# Mutating a minibinder against a Paenibacillus Nudix protein

The target was a Nudix hydrolase domain-containing protein from *Paenibacillus*.

Target sequence: MKSFNHFGVYGICEREGRLLVIHKGRGAYTGRYDLPGGRLEENESLADGLVREFMEETGLSVKVRDSLGTFDFFVRYQENDFTHMHHIAALYTVDITDPQHAVTIGVFAEQDSLGMEWVDLAAITLDSASPVAVLAAGWLSGGSLSPEAGYYAEWEMKRGSM

Starting binder sequence: MTALELKIKQQENFKKGYRRLRAEKKRRGENPNKPTDEELAPAYRASDEFYEKHVKPEIEREAAQ

Predicted starting complex, target first:
């Protein structure tokens, strides 16, 4: 295994048993749901990066609430000379800070007005979602958070995204 | 394009608009993480128009098959 590190910040926004997710169009998680989030910009704090990524990907203004810790996953993904991505995720809960704005852009509707989606926790599986999204759904369903890395040696990207 | 591909394009279009707004706010010496509703409105309107014109019809077409 030859892996490259990918660090990002990710947010959990849950409402009535549904998790706010985005659709991945490229990378190891192509064709799957993922949590809103991503890499930091230069000179960007973890919280500022998460707020920015959330707005970029969902159109929502959020406040970072709790840090749940840092988790990592080794995912089969060919890139240059690397065979695996070491996905390192700093995970937080977030709250929508402008609920009237969220109503205006249709976030609480079942339709995907900005390319994001509210998905039932039960529909979030390794077939449908990234490992970090599955971890988040498990925690929201009453599971504990383990410090052990996840290993996905047989990971396959989905066909038909993009 | 599939409905999923159009949703991803909608998301990417909004991201580009928001990144442009952030750059403008930085040039004005304003906090790029604190956009007003008025500043965001053009990006939301464009995203809604794209959804109604392209995404929603494709979702409906795919559901009818």
């Amino acid at each position: 295994m030859k892996s490259f590190n990918h660090f990002g910040v990710y947010g959990i926004c849950e409402r009535e048993g549904r998790l706010l997710v985005i659709h991945k169009g490229r990378g190891a998680y192509t064709g799957r749901y993922d949590l809103p989030g991503g890499r930091l910009e230069e000179n960007e704090s973890l919280a500022d990066g998460l707020v920015r990524e959330f707005m970029e990907e969902t159109g929502l203004s959020v406040k970072v609430r709790d840090s749940l810790g840092t988790f990592d996953f080794f995912v089969r993904y060919q890139e240059n000379d690397f065979t695996h991505m070491h996905h390192i995720a700093a995970l937080y809960t977030v709250d929508i800070t402008d609920p009237q704005h969220a109503v205006t852009i249709g976030v609480f509707a079942e339709q995907d007005s900005l390319g994001m989606e509210w998905v039932d926790l039960a529909a979030i599986t390794l077939d449908s979602a990234s490992p970090v999204a599955v971890l988040a759904a498990g925690w929201l369903s009453g599971g504990s958070l383990s410090p052990e890395a996840g290993y996905y040696a047989e990971w396959e990207m989905k066909r038909g995204s993009m | 394009m599939t409905a999923l591909e159009l949703k991803i394009k909608q998301q990417e279009n909004f991201k580009k608009g928001y990144r442009r707004l952030r750059a403008e706010k930085k040039r004005r010496g304003e906090n790029p993480n604190k956009p007003t509703d008025e500043e965001l409105a053009p990006a939301y309107r464009a995203s809604d128009e794209f959804y109604e014109k392209h995404v929603k019809p494709e979702i409906e077409r795919e559901a009818a098959q």

All structures and binding effects described here were computed, and only experiments could confirm them.

## Trial 1: Gln11→Lys and Ser47→Asp

With Gln11→Lys in its first helix and Ser47→Asp in its second, the binder greatly underperformed the starting design in silico. Gln11 had rested against target Glu57, while Ser47 had grazed target Leu114. The variant had no reliable pose, so contacts could not explain the loss.

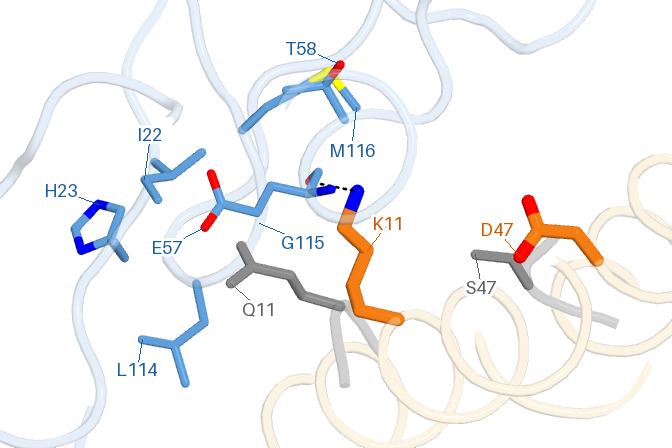
Gln11→Lys and Ser47→Asp, with old side chains gray, new ones orange, and target residues including Glu57 and Leu114 blue. Each close-up shows one of several predicted models, with close polar atoms joined by dashes; some don't hold up in repeat predictions, and the text doesn't count them.

## Trial 2: Glu5→Gln and Gln10→Phe

The first-helix mutations Glu5→Gln and Gln10→Phe had a strongly negative predicted effect. Position 5 hardly engaged the target either way, and Phe10 kept glutamine's contact with target Leu114. However, binder Ile8 no longer lay against target His23, nor binder Arg19 against target Glu56, suggesting a disturbed fit.

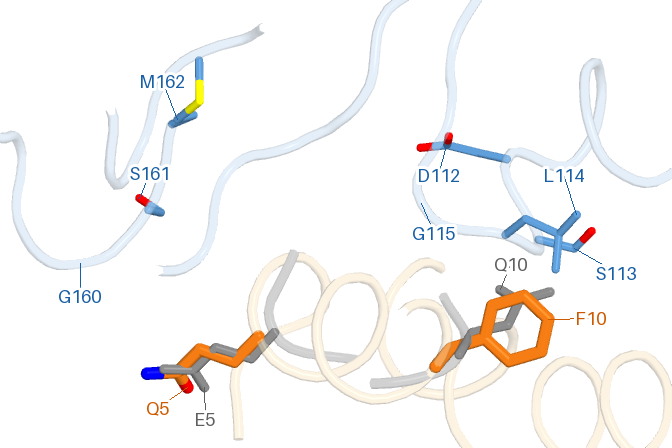
Gln10→Phe and Glu5→Gln, with target Leu114, Ser161 and Met162.

## Trial 3: Gln10→Arg and Arg19→Leu

Combining Gln10→Arg with Arg19→Leu, farther along the first helix, made the binder underperform badly in silico. Arg10 added a hydrogen bond to the backbone of target Asp112, but Leu19 could not retain the salt bridge to target Glu56, and binder Phe14 lost target Met55. These losses may have outweighed the new bond.

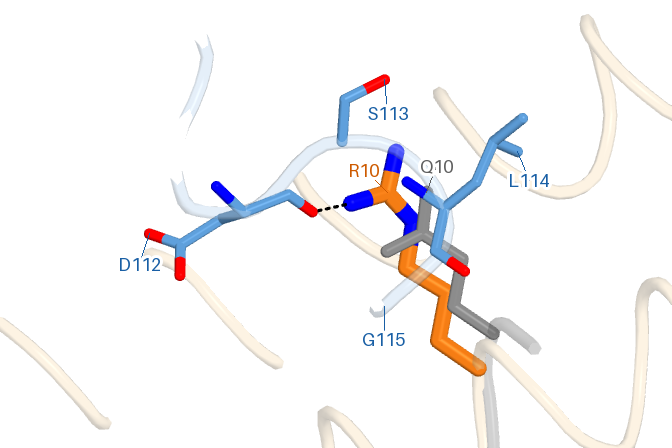
Gln10→Arg beside target Asp112, Ser113 and Leu114.

## Trial 4: Glu5→Val and Gln11→His

For Glu5→Val with Gln11→His, the predicted effect was sharply negative. Val5 found no lasting partner, while His11 stayed against target Glu57 and hydrogen-bonded to the neighboring Glu56 backbone. The binder shifted, gaining contacts elsewhere but separating its Leu4 and Ile8 from target His23, plausibly a poor exchange.

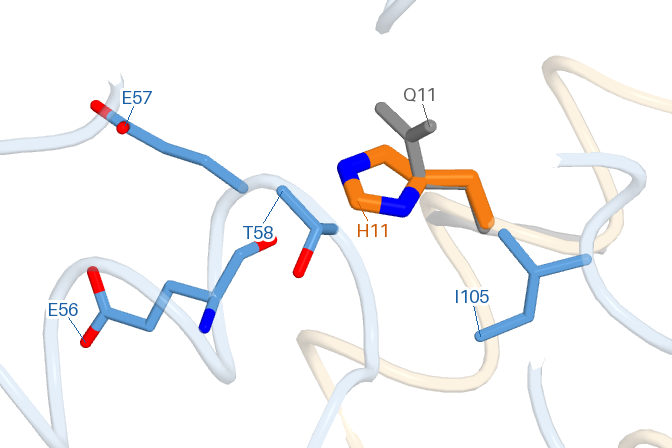
Gln11→His near target Glu56 and Glu57, with the old binder overlaid on the new pose.

## Trial 5: Tyr18→Leu and Arg19→Tyr

The adjacent mutations Tyr18→Leu and Arg19→Tyr underperformed by a wide margin in silico. Tyr18 had covered Met55 and Glu56 on a target helix, which the smaller leucine only brushed. Tyr19 replaced arginine's salt bridge with no stable contact, and the pose moved. Either mutation could have been responsible.

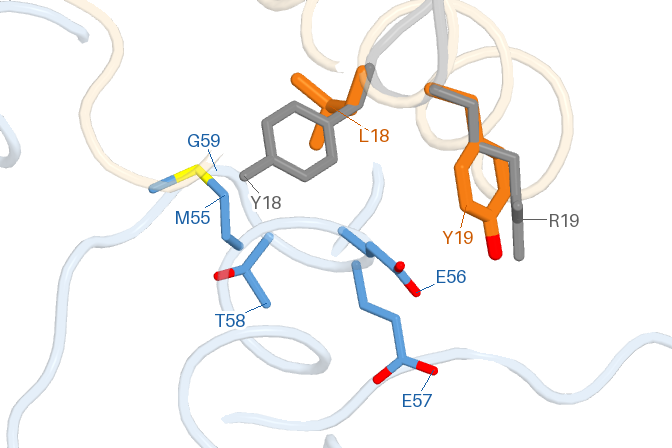
Tyr18→Leu and Arg19→Tyr near target Met55 and Glu56, with the old binder overlaid on the new pose.

## Trial 6: Tyr18→Arg

On its own, Tyr18→Arg had a large negative predicted effect. No dependable pose emerged, suggesting that a flexible, charged side chain could not replace the aromatic ring against target Met55 and Glu56.

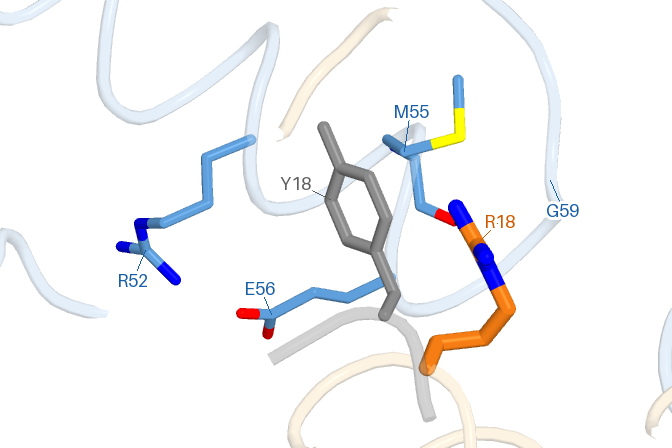
Tyr18→Arg with target Arg52, Met55 and Glu56.

## Trial 7: Tyr44→Phe

Tyr44→Phe, in the second helix, outperformed the starting design in silico and became the current lead. Removing the hydroxyl sacrificed hydrogen bonds to the target's His101 and Gly59 backbone, yet the ring remained against target Gly59 and Ile105. Binder Phe14 also gained contact with target Glu56, so improved packing may have compensated.

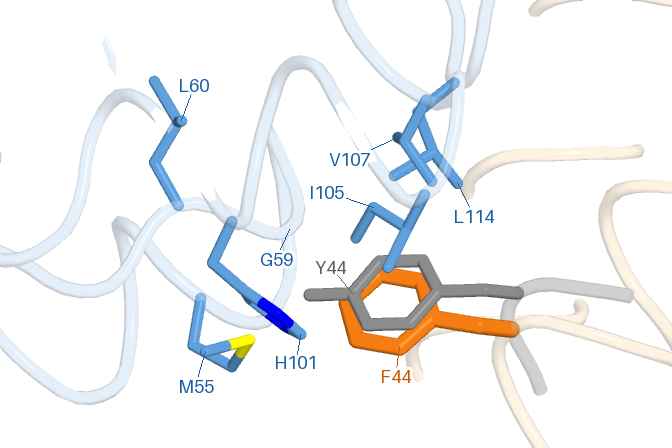
Tyr44→Phe among target Gly59, His101 and Ile105.

## Trial 8: Phe14→Leu and Arg19→Gln

A variant carrying Phe14→Leu and Arg19→Gln greatly underperformed the current lead in silico. From the first helix, Phe14 had spanned target Met55, Glu56, Gly59 and Leu114, while Arg19 had paired with that same glutamate. Leucine may have been too small, but the pose was uncertain and neither mutation was isolated.

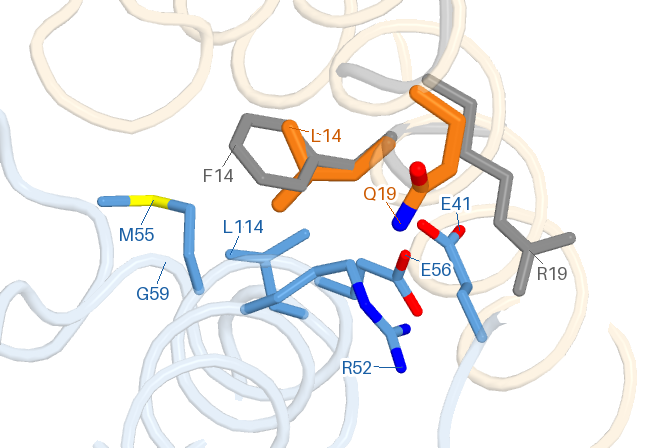
Phe14→Leu and Arg19→Gln near target Met55, Glu56 and Leu114, with the variant overlaid on the earlier pose.

## Trial 9: Leu4→Ile and Gln11→Arg

The predicted effect of Leu4→Ile with Gln11→Arg was positive, and both were carried forward. Ile4 preserved leucine's contact with target His23. Arg11 still met target Glu57 but also reached a target strand, touching Ile22 and hydrogen-bonding to the His23 backbone. Arginine's length and hydrogen-bond donors plausibly suited this site, although Ile4 may have contributed.

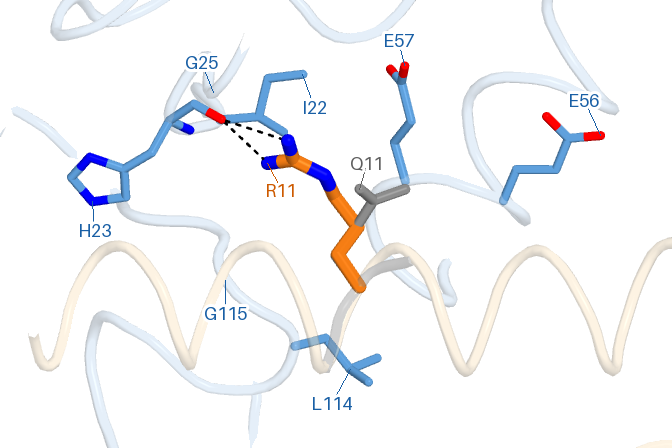
Gln11→Arg beside target Ile22, His23 and Glu57.

## Trial 10: Arg19→Met

Arg19→Met was roughly neutral in silico and was not kept. Methionine gave up salt bridges to target Glu41 and Glu56, but also removed a positive charge near target Arg52. That relief, with new contacts such as a bridge from binder Lys15 to target Glu56, may have balanced the loss.

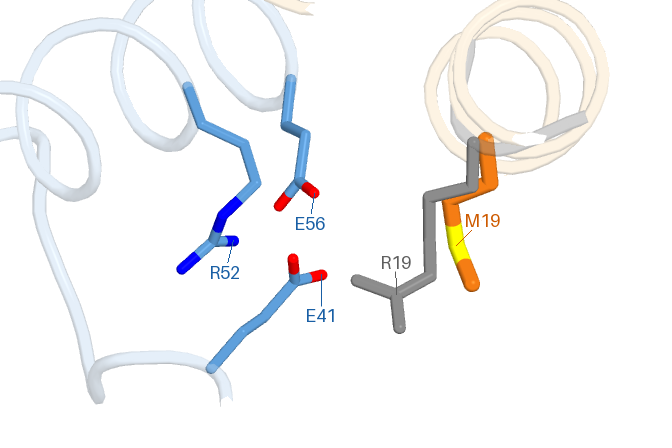
Arg19→Met with target Glu41, Arg52 and Glu56.

## Trial 11: Gln10→Asn and Asp37→Ala

Together, Gln10→Asn and Asp37→Ala outperformed the current lead in silico, and both were retained. The shorter Asn10 traded contact with target Leu114 for a hydrogen bond to the target's Ser113 backbone, and binder Lys7 and Ser47 gained hydrogen bonds to the same loop. In the second helix, Ala37 made no persistent contact but removed a negative charge near target Asp98. Better loop bonding, reduced repulsion or both could explain the gain.

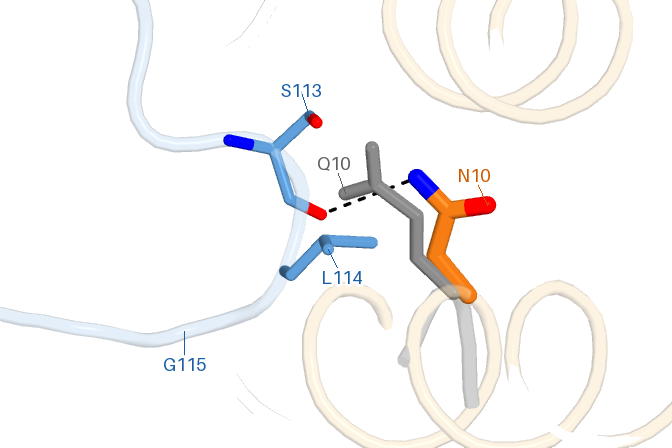
Gln10→Asn beside target Ser113, Leu114 and Gly115.

## Trial 12: Ile4→Leu and Phe14→Gln

Pairing Ile4→Leu with Phe14→Gln produced a strongly negative predicted effect. The binder could not be placed with confidence. Since earlier leads had accommodated Leu4 against target His23, the likelier cause was replacing the ring between target Met55 and Leu114 with a polar amide.

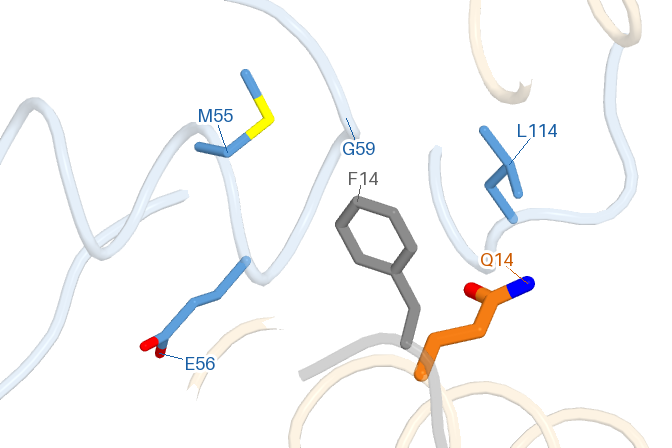
Phe14→Gln among target Met55, Glu56, Gly59 and Leu114.

## Trial 13: Arg11→Met and Arg22→Val

With Arg11→Met and Arg22→Val, the binder underperformed heavily in silico. Met11 still touched target Ile22 and Glu57 but could not donate arginine's hydrogen bond to target His23. Late in the first helix, the short, uncharged Val22 lost salt bridges to target Glu41 and Glu44. Both losses may have mattered.

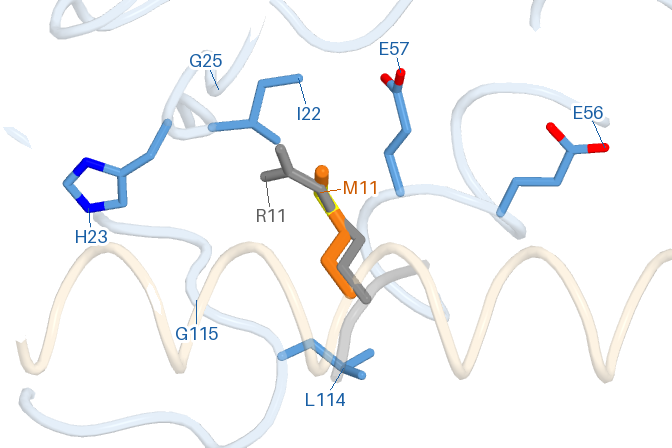
Arg11→Met near target Ile22, His23 and Glu57.

## Trial 14: Phe44→Tyr

The reversion Phe44→Tyr performed about level with the current lead in silico, so Phe44 stayed. Tyrosine recovered its hydrogen bonds to target Gly59 and His101 but lost contact with target Ile105. Phenylalanine's earlier advantage therefore seemed to depend on the surrounding sequence.

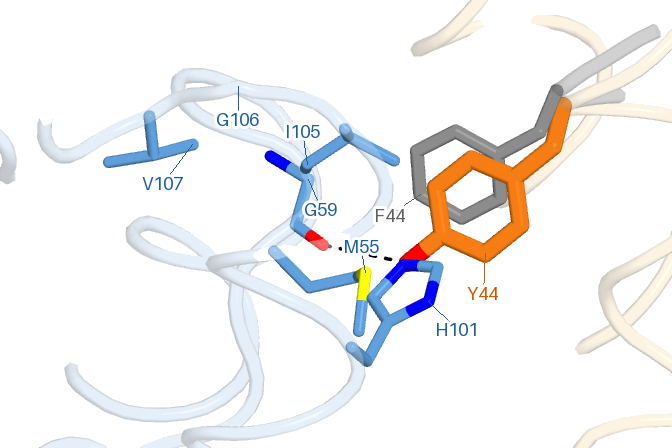
Phe44→Tyr with target Gly59, His101 and Ile105.

## Trial 15: Arg11→Met

Tested alone, Arg11→Met had a negative predicted effect. Methionine retained target Glu57 but lost target Ile22, Leu114 and the His23 hydrogen bond, while binder Lys7 lost its bond to target Asp112. The decline was smaller than in trial 13, suggesting that removing Arg22 had carried its own cost.

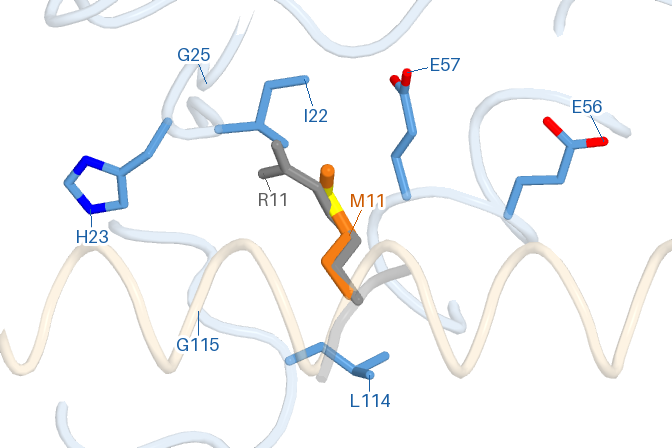
Arg11→Met with target Ile22, His23, Glu57 and Leu114.

## Trial 16: Arg11→Glu and Asp48→Glu

The binder mutations Arg11→Glu and Asp48→Glu underperformed severely in silico. Glu11 lost the bond to target His23 and put a negative charge beside target Glu57, probably causing repulsion. Position 48, in the second helix, only skimmed the target before and after, making it the less likely cause.

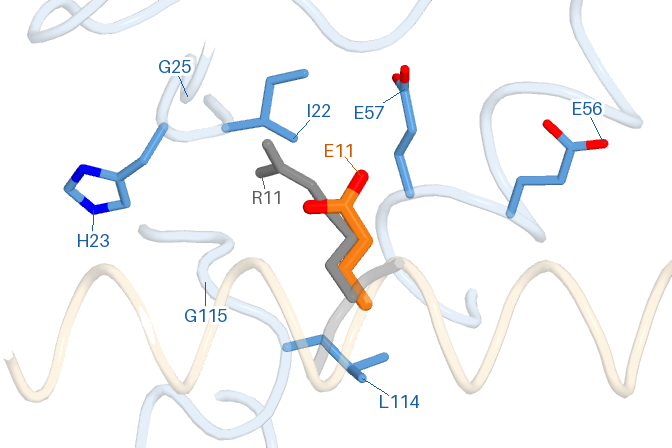
Arg11→Glu beside target His23, Glu57 and Leu114.

## Trial 17: Arg11→Gln and Tyr18→Phe

The predicted effect of Arg11→Gln plus Tyr18→Phe was strongly negative. Gln11 touched target Glu57 but no longer reached the target strand, whereas Phe18 preserved the ring contacts with target Met55 and Glu56. This pointed toward position 11, without excluding a role for the tyrosine hydroxyl.

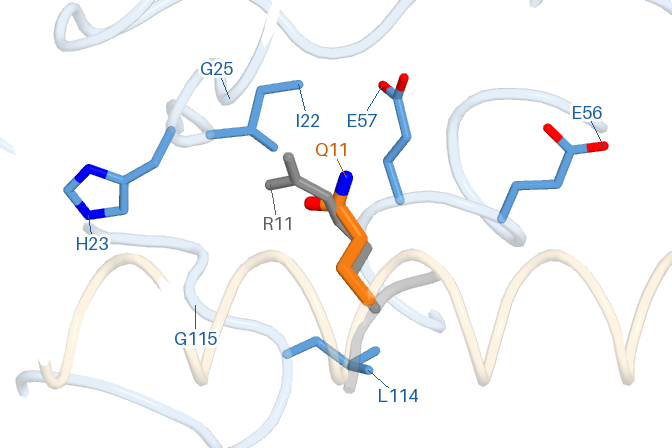
Arg11→Gln near target Ile22, His23 and Glu57.

## Trial 18: Arg19→Leu and Phe44→Leu

Introducing Arg19→Leu and Phe44→Leu left the binder far underperforming the current lead in silico. No trustworthy pose remained. Because Met19 had been tolerated, losing the ring against target Gly59 and Ile105 was a plausible cause, although Leu19 had also featured in the large decline of trial 3.

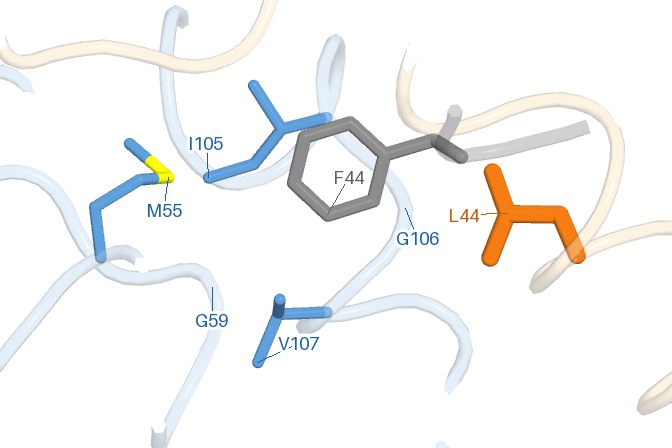
Phe44→Leu near target Gly59 and Ile105, with the variant overlaid on the earlier pose.

## The final design and what the predictions favored

The best design came from trial 11. It carried Leu4→Ile, Gln10→Asn, Gln11→Arg, Asp37→Ala and Tyr44→Phe, had a confidently predicted interface, and greatly outperformed the starting design in silico.

Final binder sequence: MTAIELKIKNRENFKKGYRRLRAEKKRRGENPNKPTAEELAPAFRASDEFYEKHVKPEIEREAAQ

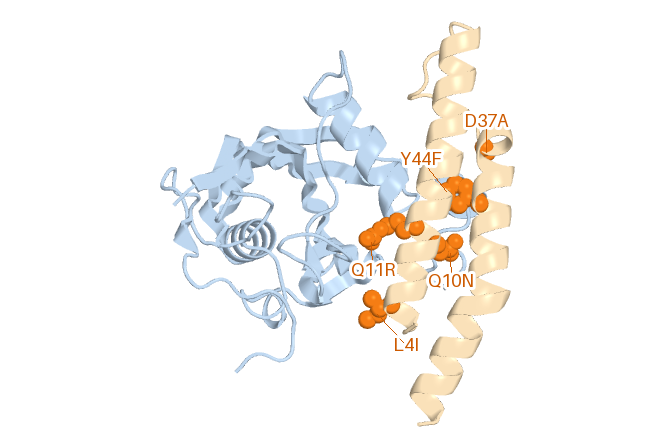
The final complex, with the target pale blue, the binder pale orange, and side chains that differ from the start as orange spheres.

The predictions favored an aromatic core, with binder Phe14 and Tyr18 over target Met55 and Glu56, and phenylalanine or tyrosine at position 44 against target Gly59. At position 11 they preferred arginine, which could lie beside target Glu57 while hydrogen-bonding to the target's His23 backbone.

Around this core, the favored design placed hydrophobic Ile4 and Ile8 against target His23, and positive Arg22 by target Glu41 and Glu44. Its polar Lys7, Asn10 and Ser47 bonded to the target loop at Asp112 and Ser113, and its neutral Ala37 avoided a like charge near target Asp98. None of these surrounding positions was tested alone. Position 19, which was, tolerated methionine despite losing its salt bridges.

The predictions argued against exchanging the core rings for leucine or for flexible polar side chains, placing an acid at position 11, and accepting a new hydrogen bond at the expense of the packing against target His23 or Met55.